Scientist: How can a small protein satisfy the backbone hydrogen bonds of an exposed β-strand edge while covering the greasy patch beside it? That is the problem at this site on a UspA domain-containing protein from Leuconostoc fallax.

The target sequence is MITSILLTTDGSETSKRAIQYAIVLAKKFEAKISVVSVVNYSQMSPYSMAASFDGPIIESLTTAVQENLNFAQQIITDAQVPCDVYLEKGDPRIVIAEKMVASLKPDLLVMGKTGTNKISRIFLGSTARYVSENAQTNVLLVE

The starting minibinder is DKEEEIKEVVDAIEEILEEAESRKSKKSTSIEIDIYKTDNHVVVEFTLSDPKGRVTIIFYFPDN

Co-folded model of the target and the binder:
Amino acid sequence: MITSILLTTDGSETSKRAIQYAIVLAKKFEAKISVVSVVNYSQMSPYSMAASFDGPIIESLTTAVQENLNFAQQIITDAQVPCDVYLEKGDPRIVIAEKMVASLKPDLLVMGKTGTNKISRIFLGSTARYVSENAQTNVLLVE
Amino acid sequence: DKEEEIKEVVDAIEEILEEAESRKSKKSTSIEIDIYKTDNHVVVEFTLSDPKGRVTIIFYFPDN
């Protein structure tokens, strides 16, 4: 029985399609949706962080993540599906596959198959690959 | 029952894909479904006749 759906969103086109699948599944199973989006520090180089001060860059990344959450929350709430939102920080692979799955214990994790990296648009994104291999829950990948 | 739970999710996804395609164009839609196992997973892959529609479900079998 599916009663708790974890949905990840990063603003990519595939993650936006994932929202729609999560909504339809949540309605069919009468489940709630927990939405997570992650401020990703793991791709910043040490030299870039040292040279440019973290404050303005981190605020900009955090604002973008909050906008992704607001977008997802609005659509889910408009569809009359119960929704909680989580802004997290760190490596999305670890945060999603380990922290969020352990704390929320979802029955299904829904995410985009690729992220915002345009080079990997045809291939499985690094976050999706890590999550599908390591998360101890069922995973739906949407292209 | 794990097998029945898998079937319910697979049926739901197939229904979603069929409904989405029938609304678009009235043309006949075909969905290819590939199923295979790995050590700890059953993988179900749906591919629409238009390659823009792809969905993968990975079912984890926990030790319980």

Colleague: All structures and outcomes here are computed, with no experimental check. The binder's third strand pairs with the target's backbone at Val139, Leu141 and Glu143, while its first helix covers target Tyr21, Val24, Leu25, Lys28 and Phe29. Each mutant is compared with the parent, the best binder so far.

Scientist: What does p.Phe59Trp/p.Tyr60Arg do to the strength of the complex?

Colleague: It weakens it, by prediction. Binder Trp59 adds contact with target Ile2 and Leu108. Arg60 hydrogen-bonds to the target's backbone but gives up tyrosine's packing against Gln136 and Thr137, and the binder's helix loses contacts too.

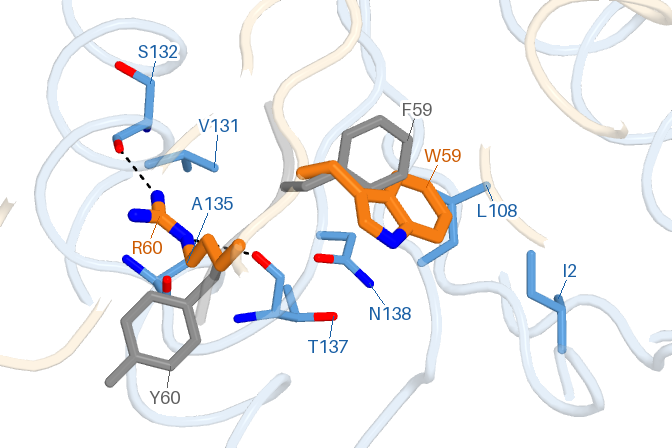
The p.Phe59Trp/p.Tyr60Arg edits near target Ile2, Leu108, Thr137 and Asn138, with old side chains gray, new ones orange and target residues blue. Throughout, dashed lines are the polar contacts of just the one model drawn; some don't hold up in repeat predictions, and the text doesn't count them.

Scientist: For p.Arg54Gly/p.Val55Ile, which way does binding move?

Colleague: Neither way, in the predictions. Binder Gly54 loses packing against target Glu143 but keeps the backbone bond, which needs no side chain. Ile55 retains target Tyr21 and Leu140 and adds Val142.

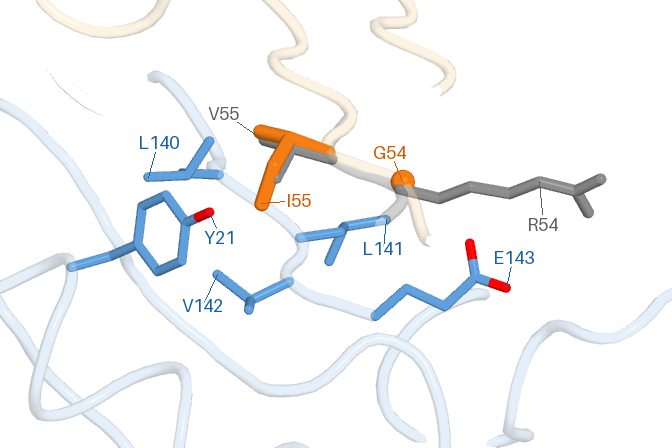
The p.Arg54Gly/p.Val55Ile edits beside target Tyr21, Leu140, Val142 and Glu143.

Scientist: Tell me whether p.Gly53Arg/p.Phe59Trp affects binding.

Colleague: It seems to: predicted binding improves, and this becomes the parent. Binder Arg53 reaches target Glu143, which glycine did not, despite the like charge of target Arg17 nearby. Trp59 lies against target Asn138 as phenylalanine did, and binder Glu45 gains a salt bridge to target Lys113. Neither edit can take sole credit.

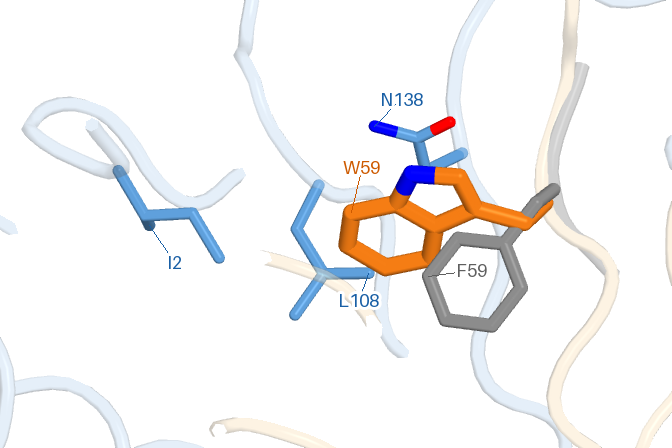
The p.Phe59Trp edit near target Ile2, Leu108 and Asn138.

Scientist: Would p.Val55Lys/p.Tyr60Leu hurt how the binder sticks?

Colleague: Yes, it's predicted to hurt badly. Binder position 55 trades nonpolar contact with target Tyr21 for a positive charge near Arg17, probably a repulsion. The binder shifts, Leu60 moves to target Ser132 and Val139, and binder Arg54 loses its bonds to target Glu143.

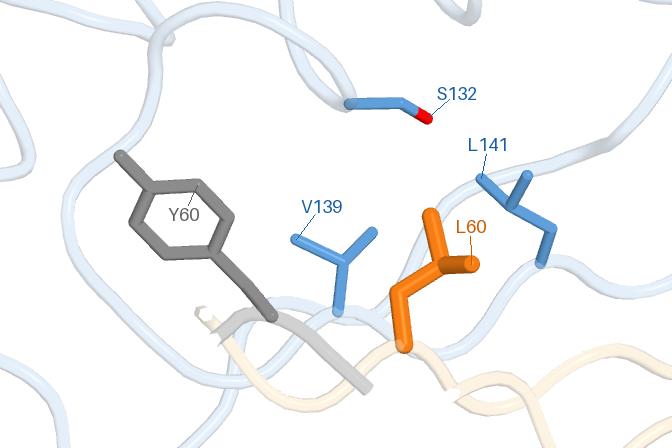
The p.Tyr60Leu edit near target Ser132, Val139 and Leu141, with the old binder overlaid on the new pose.

Scientist: What does p.Glu5Asp/p.Ile57Glu do to the complex?

Colleague: It greatly weakens it in the model. The shorter binder Asp5 loses a hydrogen bond to target Met1. Glu57, like isoleucine, only grazes target Val139 and Leu140, but a carboxylate in such greasy surroundings probably sheds water without compensation.

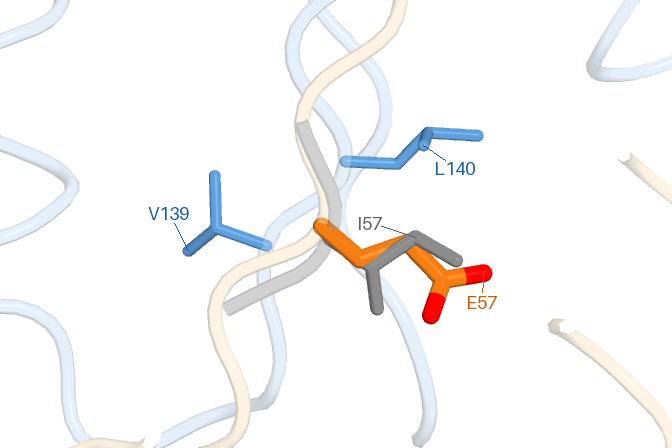
The p.Ile57Glu edit beside target Val139 and Leu140.

Scientist: In which direction does p.His41Arg/p.Val55Ala move binding?

Colleague: No real change is predicted. Histidine only brushed target Ser132, whereas binder Arg41 bonds to the backbone of Ser132, Glu133 and Ala135. Ala55 still meets target Tyr21. The extra hydrogen bonds bring no net gain.

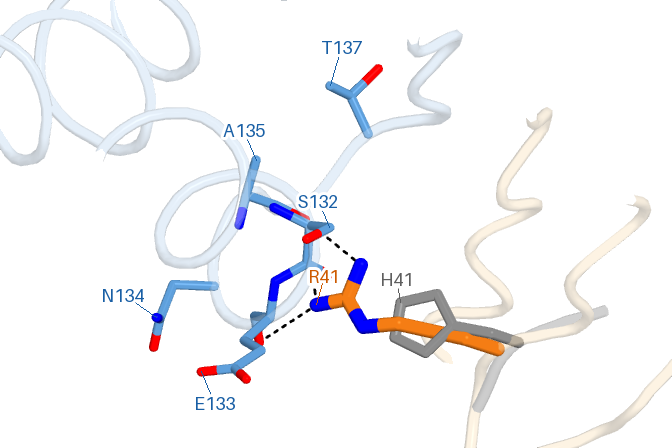
The p.His41Arg edit near target Ser132, Glu133 and Ala135.

Scientist: Does p.Glu5Val/p.Tyr60Arg affect binding?

Colleague: It seems to: predicted binding weakens sharply. Binder Val5 exchanges contact with target Met1 for Ile2 and Phe29. Arg60 again replaces ring packing with bonds to the target's backbone, and the salt bridge to target Lys113 disappears.

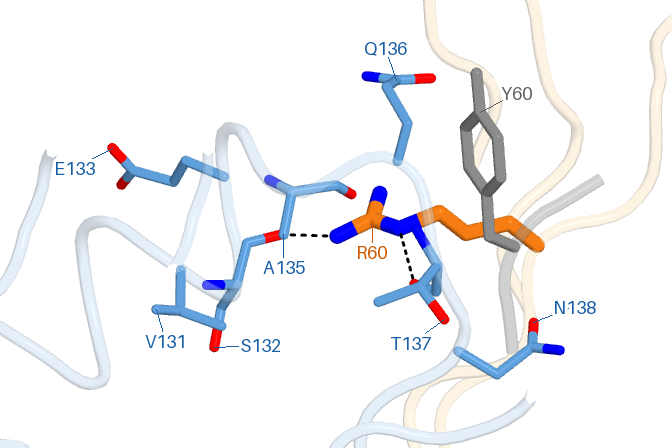
The p.Tyr60Arg edit among target Ser132, Ala135, Gln136, Thr137 and Asn138.

Scientist: Would p.Ala12Gln/p.Val55Ala hurt?

Colleague: Yes, it's expected to. Binder Gln12 adds target Phe29 to its contact with Lys28, but Ala55 slips off target Tyr21. That loss may matter, as may a polar amide beside a nonpolar ring.

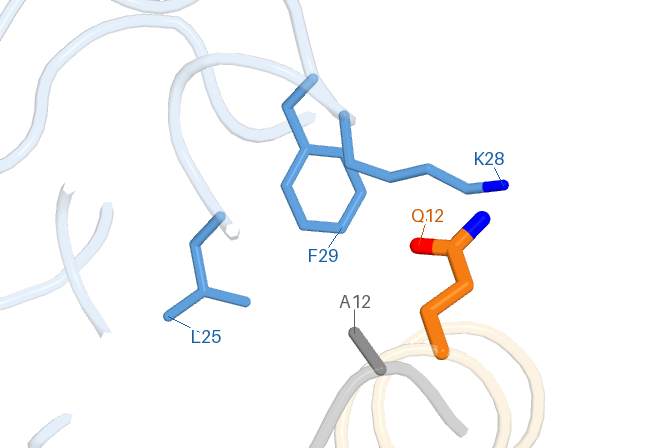
The p.Ala12Gln edit near target Leu25, Lys28 and Phe29.

Scientist: What does p.Ile13Glu/p.Ile58Trp do to binding strength?

Colleague: It lowers it steeply, by prediction. Binder Glu13 leaves target Leu140 for Tyr21, bringing charge into the greasy patch. Trp58 keeps isoleucine's backbone bond to target Val139 but loses Leu141, so the larger ring may fit poorly.

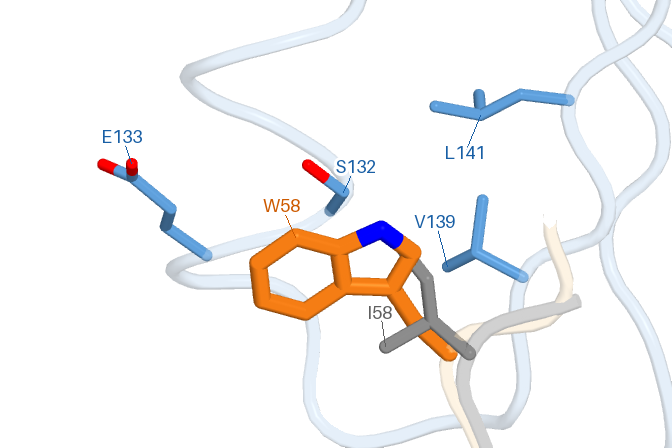
The p.Ile58Trp edit near target Ser132, Val139 and Leu141.

Scientist: Which way does binding go with p.Val55Ala/p.Tyr60Arg?

Colleague: Far downward, in the model. Binder Ala55 holds target Tyr21, while Arg60 loses tyrosine's packing against target Gln136 and Thr137. Alanine was tolerated alongside binder Arg41, so suspicion falls on Arg60.

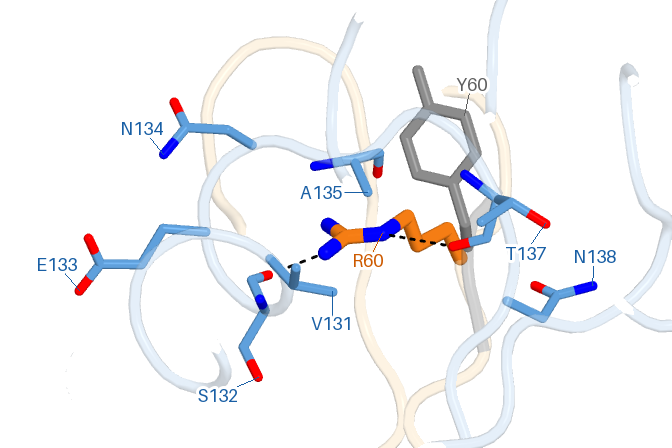
The p.Tyr60Arg edit near target Ser132, Ala135, Thr137 and Asn138.

Scientist: Tell me whether p.Val9Ile/p.Tyr60Ser affects binding.

Colleague: It seems to: computed binding weakens. Binder Ile9 keeps target Phe29 and adds Ile2. Ser60 bonds to target Thr137's backbone but cannot cover the loop as tyrosine does, which again suggests that the ring matters.

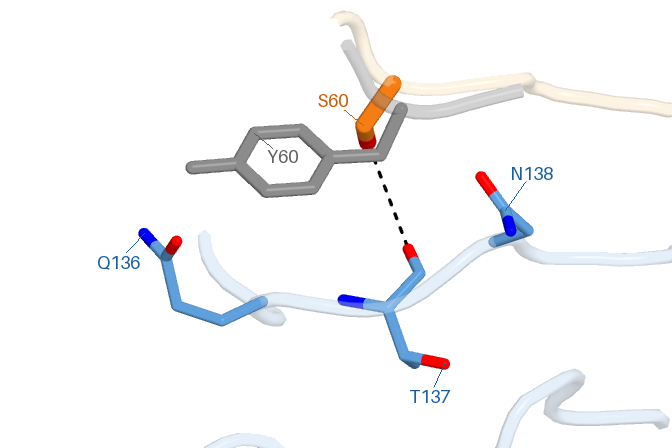
The p.Tyr60Ser edit beside target Gln136, Thr137 and Asn138.

Scientist: Would p.Glu45Trp/p.Thr56Arg hurt?

Colleague: Yes, a large loss is predicted. Binder Trp45 gives up the salt bridge to target Lys113 and finds no lasting contact. Arg56 keeps the backbone pairing and reaches target Leu124, but sits close to Lys113. Replacing attraction with repulsion there is a plausible cause.

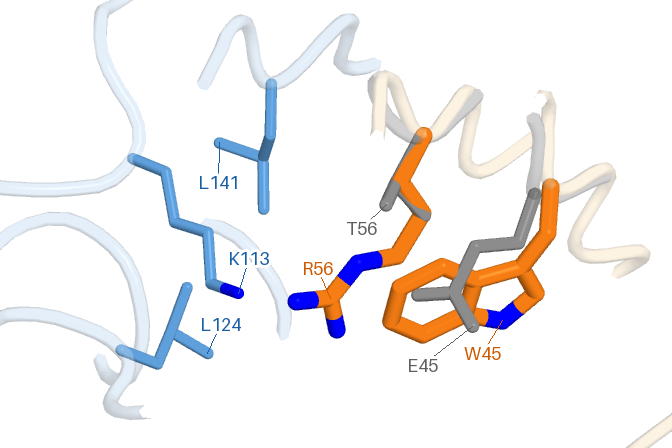
The p.Glu45Trp/p.Thr56Arg edits near target Lys113, Leu124 and Leu141.

Scientist: What does p.Val9Trp/p.Trp59Asn do to the complex?

Colleague: Nothing notable is predicted. Binder Asn59 hydrogen-bonds to target Asn138 instead of resting against it. Trp9 leaves target Phe29 for Met1, Ile2, Leu108 and Asn138, so a ring from the helix may stand in for the one removed from the strand.

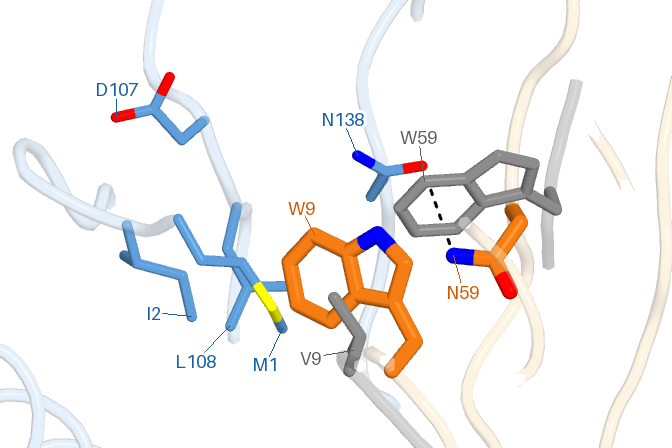
The p.Val9Trp/p.Trp59Asn edits near target Met1, Ile2, Leu108 and Asn138, with the old binder overlaid on the new pose.

Scientist: For p.Glu5Leu/p.Tyr60Arg, what is the direction?

Colleague: Steeply downward, the predictions say. Binder Leu5 loses the hydrogen bond to target Met1, though it touches Met1, Ile2 and Phe29. Arg60 extends its bonding to target Val131's backbone, yet the ring packing and the Lys113 salt bridge are gone.

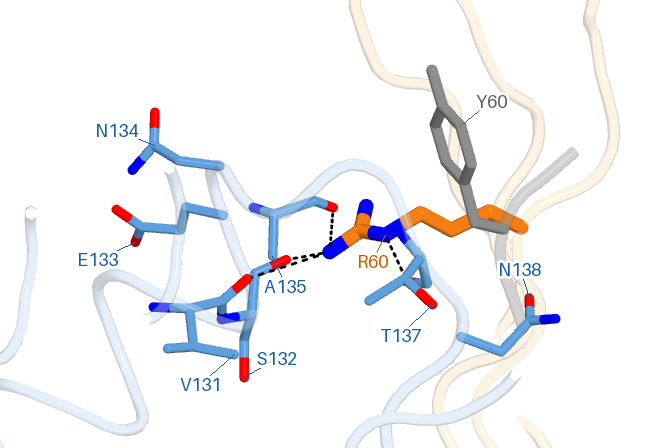
The p.Tyr60Arg edit near target Val131, Ser132, Ala135 and Thr137.

Scientist: Does p.Ile13Phe/p.Arg53Tyr affect binding?

Colleague: It seems to: modelled binding weakens. Binder Phe13 meets target Leu25 instead of Leu140, and Tyr53 only skims target Glu143. The Lys113 salt bridge also goes. Removing the like charge near target Arg17 apparently doesn't make up for this.

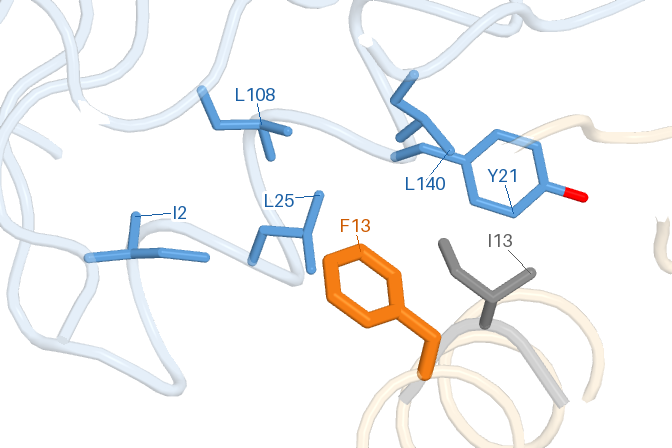
The p.Ile13Phe edit among target Tyr21, Leu25 and Leu140.

Scientist: Would p.Ala20Arg/p.Ile57Leu hurt?

Colleague: No, it's predicted to help, and this becomes the parent. Binder Arg20 reaches target Val24, which alanine did not, presumably with its long hydrocarbon stem. Leu57 settles against target Leu140, which isoleucine only grazed, perhaps because leucine branches farther from the backbone. Either or both could be responsible.

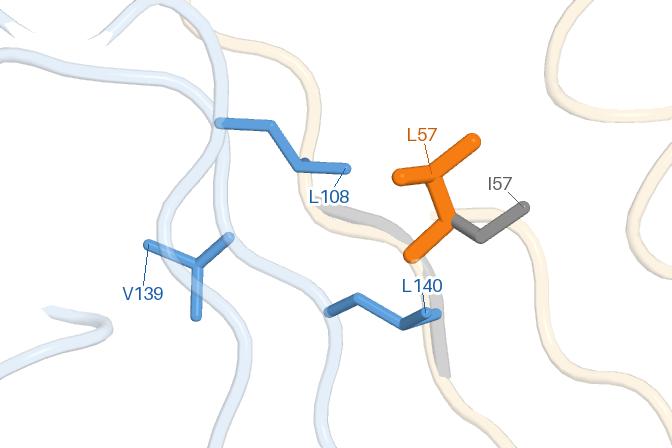
The p.Ile57Leu edit near target Leu108, Val139 and Leu140.

Scientist: What does p.Ile16Val/p.Tyr60Arg do to binding strength?

Colleague: It reduces it, by prediction. Binder Val16 keeps isoleucine's contacts with target Tyr21, Val24 and Leu25. Arg60 once more trades packing for hydrogen bonds, making it the likelier cause.

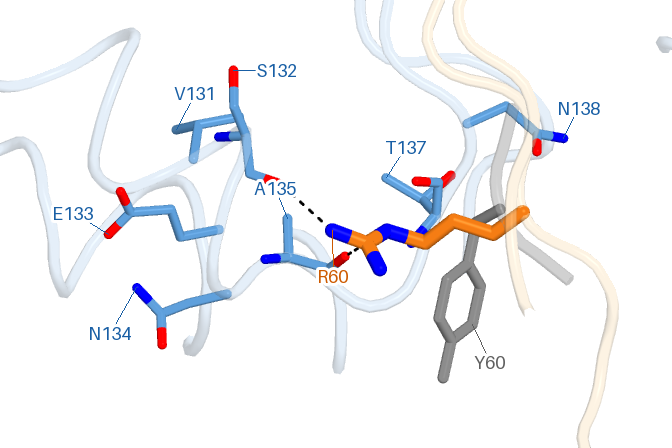
The p.Tyr60Arg edit beside target Ser132, Ala135, Thr137 and Asn138.

Scientist: Which way does p.Lys7Arg/p.Ala12Gly move binding?

Colleague: Neither way, as computed. Binder position 7 has no lasting target contact with either side chain. Gly12 loosens alanine's contact with target Lys28, which suggests that this contact contributes little.

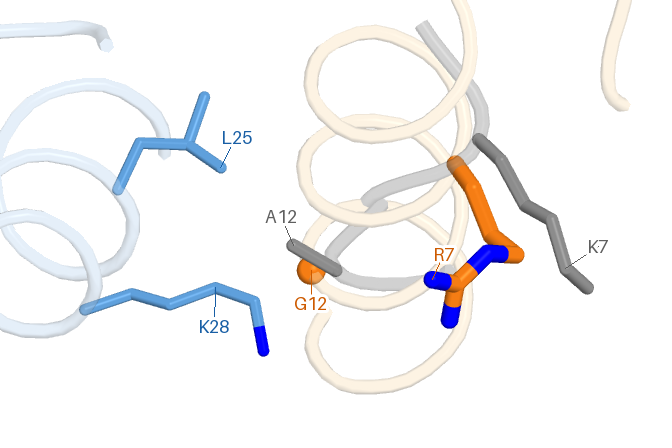
The p.Lys7Arg/p.Ala12Gly edits, with target Leu25 and Lys28.

Scientist: Tell me whether p.Ala12Leu/p.Val55Pro affects binding.

Colleague: It doesn't appear to in the predictions, although the binder repositions. Its Leu12 adds target Leu25 and Phe29, while Pro55 leaves target Tyr21 and Leu140 for Arg121. The contacts don't explain why proline is tolerated in this strand.

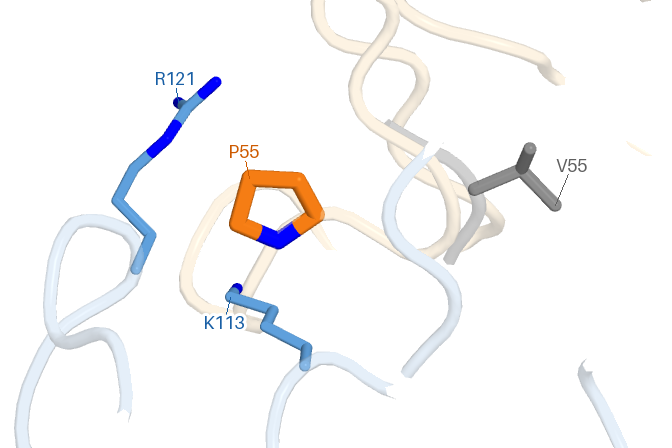
The p.Val55Pro edit near target Lys113 and Arg121, with the old binder overlaid on the new pose.

Scientist: Which design is best overall?

Colleague: The one carrying p.Ala20Arg/p.Gly53Arg/p.Ile57Leu/p.Phe59Trp. It is predicted to bind far better than the starting design, with a confidently modelled interface.

Its sequence is DKEEEIKEVVDAIEEILEERESRKSKKSTSIEIDIYKTDNHVVVEFTLSDPKRRVTLIWYFPDN

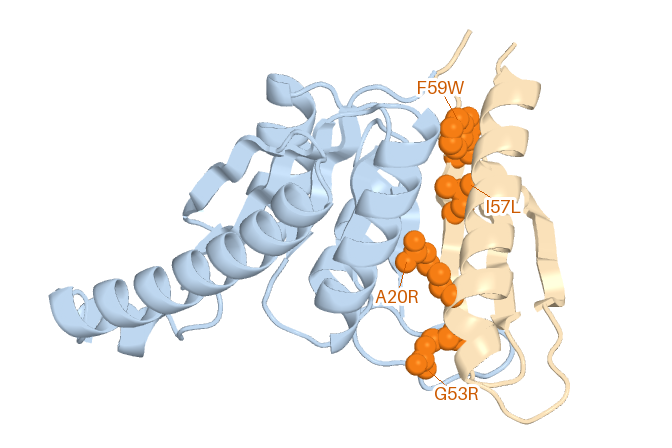
The whole final complex, with the target pale blue, the binder pale orange and side chains that differ from the start as orange spheres.

Scientist: So what does this target want from a binder?

Colleague: The predictions favor a strand that pairs with the target's edge through binder positions 54, 56 and 58, backed by nonpolar side chains. Binder Ile13, Val55 and Leu57 gather around target Leu140, Ile58 covers Leu141, and Val9 and Ile16 cover the patch from Ile2 and Phe29 to Tyr21. They also favor binder Tyr60 against target Gln136 and Thr137, an aromatic ring near Asn138, and arginines at binder positions 20 and 53, though every edit came with a partner.

They argue against charge at binder positions 13, 55 and 57, bulky rings at 13 and 58, and a positive side chain facing target Lys113. Most consistently, they argue against replacing binder Tyr60: every mutant that does so is predicted to bind worse, even when it gains hydrogen bonds.